# Designing a nanobody against an ArsR/SmtB family regulator

The target is a metalloregulator of the ArsR/SmtB transcription factor family, from Actinomycetes.

Target sequence: MTTDNVTTVLAEFARVAKAMANPVRLHLLDLLSQAERNVEDLATAAGVPIGNTSAQLKVLRDAGLVCSRRDGTRIYYRLAGDDVASLYASLRQVTRRRSPEQESPRVVPLRAAASDATITREELLRRRGDGRTLLIDVRPAVEYVAAHIPGAVSIPVEDLRTRVEELPVGAEIVVYCRSSHCLLAREALWLLKSHGRCGRRLEEGMLEWRLQRLPLASGRPKPRRQLPVTPVREREHTAVRGA

The site lies in the C-terminal half of this sequence and combines helices, loops and a short strand. The binder is a 126-residue nanobody, numbered sequentially rather than by an antibody scheme.

Starting nanobody: DVQLVESGGGLVQAGGSLRLSCAASGFTFSSNAMYWGRQAPGKGREWVSGIDADGDEIAYASSVKGRFTISRDNAKNTLYLQMNNLKPEDTALYYCVKPKREAEGLFIPFSGSNYWGQGTQVTVSS

The two are predicted to dock like this:
């Protein structure tokens, strides 16, 4: 019977949707969208006990949303595919468009909201050949090593407060993090502004960058002394514009 | 007088491997990020892979990630591209690329002015 068949099919969709309907499991999907990780690292990053983390990963795996591999004595998890990453990205977009709470003071600190300034991917791509833009990845270092936007400098948000003074004067600073509307990038902008620096955040993050099939880099961050140094000409240009 | 001379192209069956080389001269190779680009018949040039000056940061186009490996030997002023599991869509003229602007680090798809070699032809038959 057609109605019974439809209900049976929709039950499988519901099972998958139920696996996502939990903040801890969504946090795990968010983390796994950025890097393959073992259970201990996920537990630490999510702030959840290892036993609970393992149980939540089992729910996601049984629903086909993540998969695992063994490497020696450790089990690593990753998203099952780009379709899962795309589903998660769509959920974030739909929720943001239909939930005023996502921009409320309870979710976005007022200082971060007041400091928010953005740049599009298209504008970033137009500017990155000029040597005047410093692109900063504010995600944890393990996520940077796994994959990052080519040419980005790794400065995790927790390190930014002590490292702001090391940034070249006159460089236009662009920050990015995990995904669109990521709180880490907004917090990074506030930290920059509180130390007398201006910056913009990329509207998108690594999730959207990967889904657009754009080039990905990997590897350890370069020492800061090897980063492009802002020319005196850029400071003169900035001063003329600002005066 | 920047010179970039590619070699190692050829005809190979799908699934095969090739290793491209680029001999570089006329600039301080070890102080510059380097790139591979390609141009398929009837298409524009596209970015394939990049490597920073000391080889610590490496980037790939999504179409080649996992199949191609970029490397460099700064003592020999040579850039390499190991191409495995080649597909017919990899058929192209492959270019060694040096950014015109001196830079040790990678930048997001080389969109500025660049020096390009003459290229080496890679043809992948089905």

All structures and binding outcomes here are computed, not measured. Each mutant is compared with the parent, the best design so far.

## 1. L106V

What happens when the binder's CDR3 residue Leu106 shrinks to valine?

Result: Predicted binding is greatly reduced. Leu106 only grazes the target's Pro150 and Gly151, yet the mutant has no reliable pose. Such light contacts do not explain the loss.

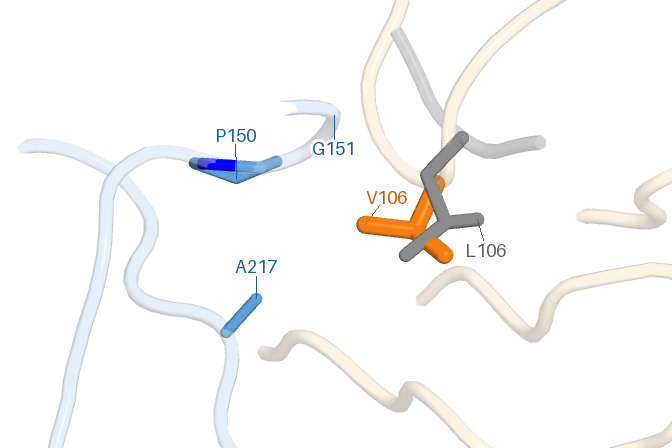
L106V overlaid on the parent's pose near Pro150, Gly151 and Ala217, with the old side chain gray, the new one orange and target residues blue. In every panel, a dashed line is a polar contact in that particular model; the text counts only contacts that most of the models share.

## 2. L106F

How does a larger, aromatic side chain fare at the same position?

Result: The modelled interaction gets much weaker. Again, no dependable pose replaces the light contact with target Pro150 and Gly151. This parent's loop may be sensitive to side-chain shape here.

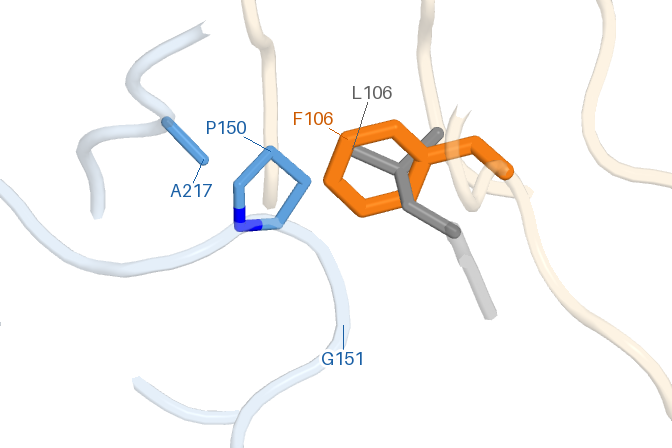
L106F overlaid on the parent's pose near target Pro150, Gly151 and Ala217.

## 3. F107E

What follows from exchanging CDR3's Phe107 for glutamate?

Result: The substitution is predicted to boost binding, and this mutant becomes the parent. Phe107 rested against target Gly129, whereas Glu107 brushes Arg128, Pro150 and Gly151. An acid may suit the positive charge of Arg128, although no salt bridge appears between them. Elsewhere, binder Asp52 gains a salt bridge to target Arg225, while binder Ala59 and Arg101 lose contact with Pro150 and Gly131, respectively.

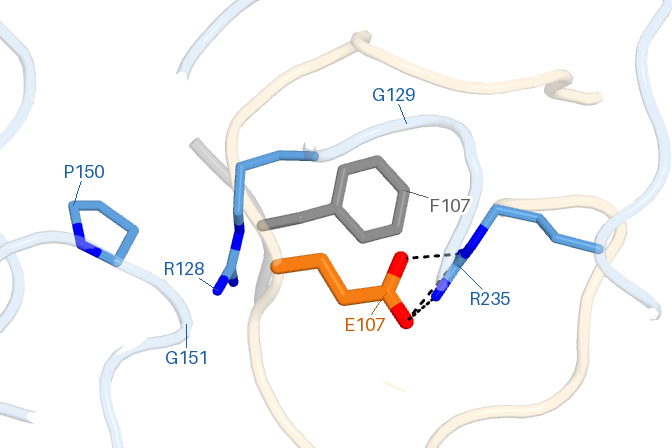
F107E with target Arg128, Gly129, Pro150 and Gly151.

## 4. S113K

Does a lysine in place of CDR3's Ser113 make a difference?

Result: Predicted binding is essentially unchanged, so the parent stays. Neither side chain contacts the target consistently. The pose shifts and binder Asp52 forms a salt bridge with target Lys222, without evident benefit.

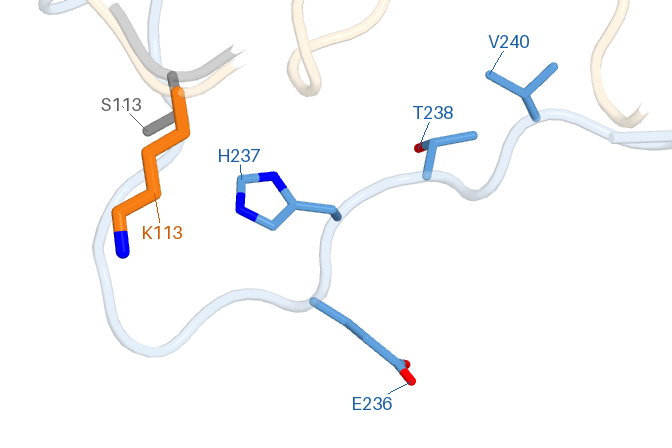
S113K with target Glu236, His237, Thr238 and Val240.

## 5. I108F

What does an aromatic ring do in place of CDR3's Ile108?

Result: The change is computed to be favorable and is carried forward. Ile108 lay against target Leu125 and Arg128, while Phe108 only skims Arg128 and Pro150, so the gain may come from the accompanying shift in pose. Binder Pro109 now meets Leu125, Ala59 regains Pro150, and Asp52 switches its salt bridge from Arg225 to Lys222.

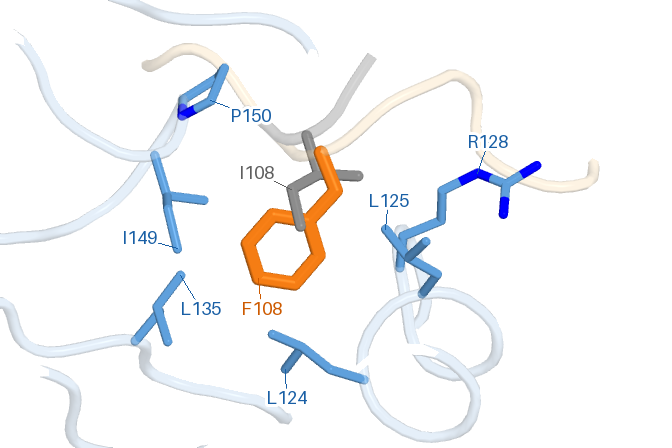
I108F with target Leu125, Arg128, Ile149 and Pro150.

## 6. E102Y

How does the design respond to tyrosine at CDR3's Glu102?

Result: This substitution is predicted to be severely damaging and is dropped. Neither residue makes a lasting target contact, but the mutant adopts a different pose. The effect may be indirect, perhaps through the loop's shape or charge.

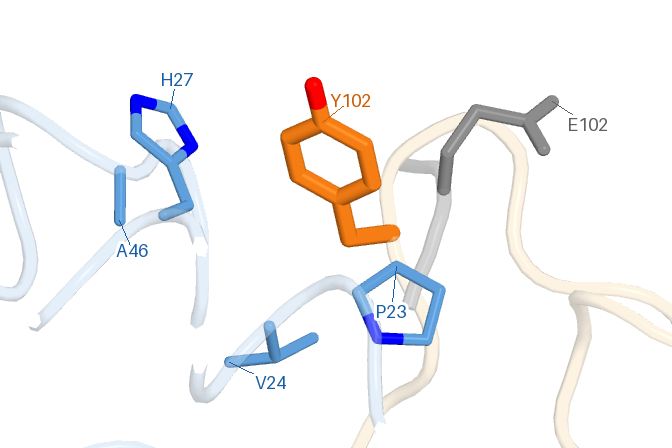
E102Y with the parent overlaid on the new pose, near target Pro23, Val24, His27 and Ala46.

## 7. A59L

What comes of enlarging CDR2's Ala59 to leucine?

Result: Leucine is predicted to be tolerated, but the parent stays. Like alanine, it sits against target Pro150 and Ala217. As the pose shifts, binder Asp54 meets Lys222 and Leu106 gains a backbone hydrogen bond with Gly151. These gains may be offset by losing the Asp52 salt bridge and the hydrogen bonds from binder Tyr60 and Ser62 to target Leu216 and Arg213.

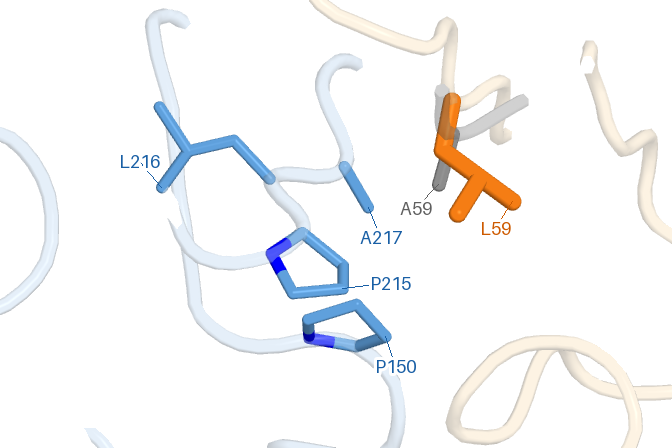
A59L with target Pro150, Pro215, Leu216 and Ala217.

## 8. L106V

What does valine at position 106 do in a parent carrying F107E and I108F?

Result: Predicted binding is improved, making this the new parent. Leu106 grazed target Pro150, Gly151 and Ala217, whereas Val106 makes a backbone-to-backbone hydrogen bond with Gly151. Valine favors an extended backbone, which may help with the new neighbors in place. The contrast with the first mutant shows how much a substitution can depend on its context.

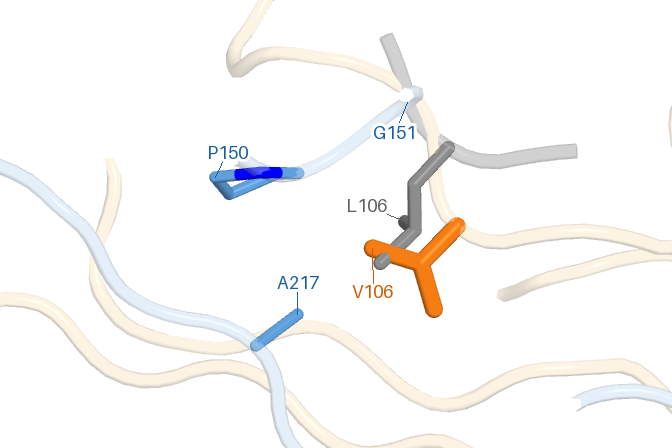
L106V with target Pro150, Gly151 and Ala217.

## 9. F108I

What if binder position 108 now returns to isoleucine?

Result: The reversal is predicted to diminish binding sharply, so phenylalanine stays. In this parent, Phe108 nestles against target Leu125, Arg128, Pro150 and Trp209. Isoleucine keeps the first three but misses Trp209, suggesting that the ring better fills this largely hydrophobic patch in the current pose.

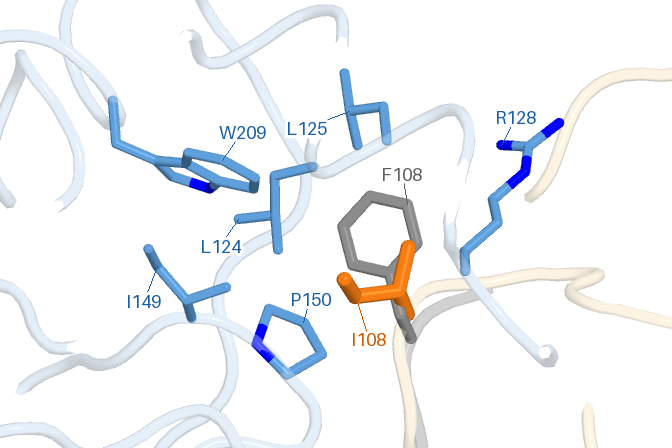
F108I with target Leu125, Arg128, Pro150 and Trp209.

## 10. G105S

What is the effect of giving CDR3's Gly105 a serine side chain?

Result: The modelled interaction gets weaker, and glycine is retained. A faint contact with target Arg225 gives way to one with Lys222, which binder Asp52 also meets. These changes explain little, but the loop may need glycine's backbone freedom.

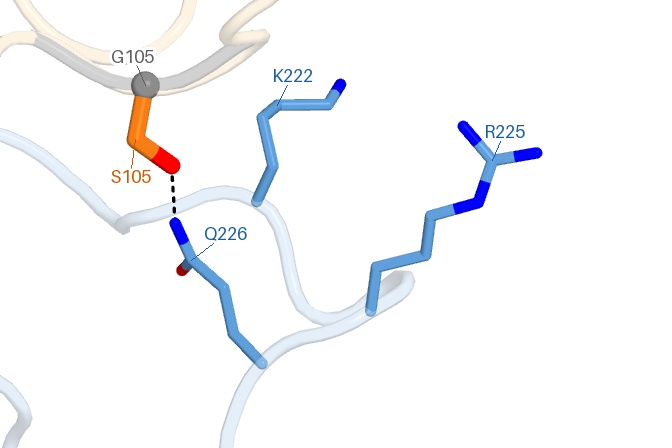
G105S with target Lys222, Arg225 and Gln226.

## 11. I58T

Does it matter if CDR2's Ile58 becomes a polar threonine?

Result: Predicted binding is about the same, and the parent stands. Both residues form a backbone-to-backbone hydrogen bond with target Ser218, which probably explains why the side chain matters little.

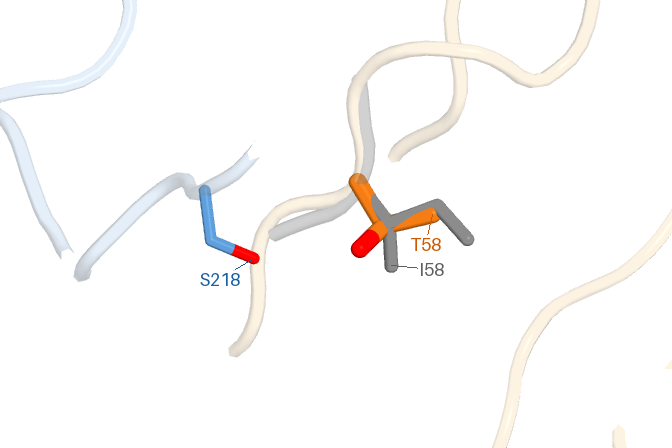
I58T with target Ser218.

## 12. A59V

How does valine compare with alanine at binder position 59?

Result: Valine is computed to be unfavorable and is not kept. It extends alanine's contact with target Ala217 to Pro215 and Leu216, but binder Ser62 loses its hydrogen bond to the Arg213 backbone. Leucine lost that bond too and was tolerated in an earlier parent, so valine's branching close to the backbone may be the difficulty.

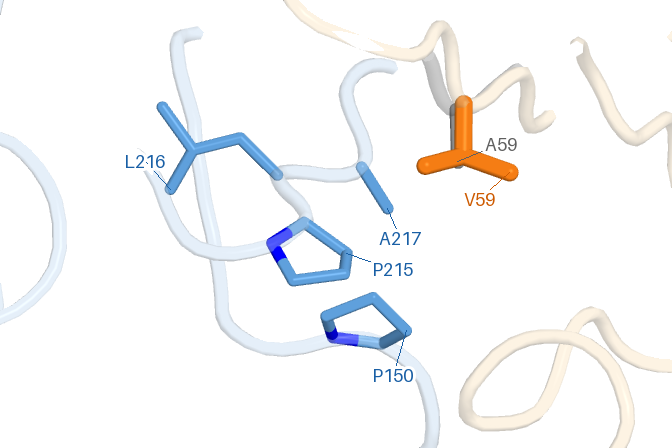
A59V with target Pro215, Leu216 and Ala217.

## 13. A59G

What if position 59 has no side chain at all?

Result: Glycine is predicted to be tolerated, with no clear gain, so alanine remains. Close contact with target Ala217 fades to a light touch on it and Leu216. Perhaps in compensation, binder Asp56 gains a backbone hydrogen bond with Arg220, and binder Ser111 meets Gly129.

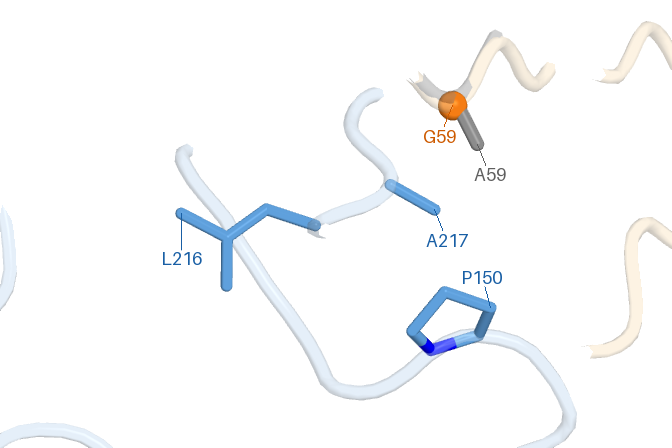
A59G with target Pro150, Leu216 and Ala217.

## 14. P109W

What happens when tryptophan replaces CDR3's Pro109?

Result: Predicted binding is reduced, and the parent is kept. Pro109 leans on target Pro215, while tryptophan finds no stable contact. Proline probably supplies both a compact nonpolar surface and a useful constraint on the loop.

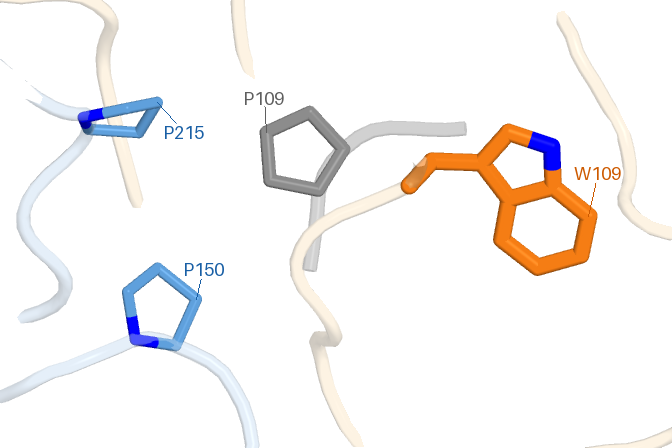
P109W with target Pro150 and Pro215.

## The final design and what the target favors

The best design is the eighth mutant, carrying L106V, F107E and I108F. Its predicted binding is greatly improved over the start, and its interface is modelled with confidence.

Final nanobody: DVQLVESGGGLVQAGGSLRLSCAASGFTFSSNAMYWGRQAPGKGREWVSGIDADGDEIAYASSVKGRFTISRDNAKNTLYLQMNNLKPEDTALYYCVKPKREAEGVEFPFSGSNYWGQGTQVTVSS

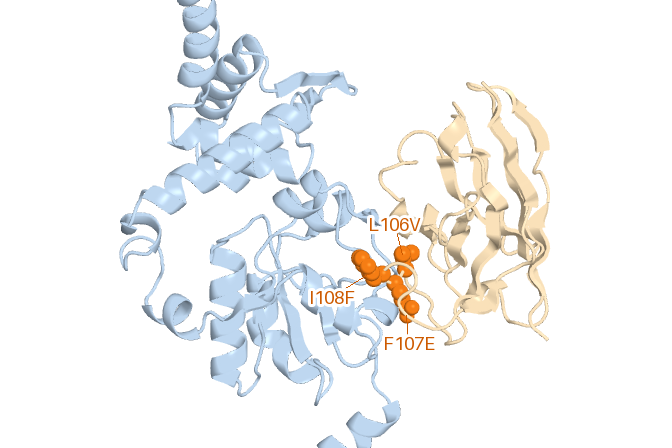
The whole final complex, with the target pale blue, the binder pale orange and side chains that differ from the start as orange spheres.

In CDR3, the predictions favor phenylalanine at 108 against target Leu125, Arg128, Pro150 and Trp209. They prefer glutamate at 107 and, with those two in place, valine at 106, whose backbone bonds to Gly151. Binder Pro109 and framework Trp47 cover target Pro215.

Binder Ile58 and Tyr60 pair with the backbone of target Ser218 and Leu216, and position 58 also accepts threonine. Binder Glu57 hydrogen-bonds to His148, and Ser62 to the Arg213 backbone. Acidic side chains appear to suit the target's basic stretch: binder Asp54 forms salt bridges with Lys222 and Arg224, and Glu104 with Arg224, though neither position is varied here.

The predictions argue against valine at 59, where alanine suffices, and against tyrosine at 102, serine at 105, a return to isoleucine at 108 and tryptophan at 109. They also disfavor valine or phenylalanine at 106 in the starting loop.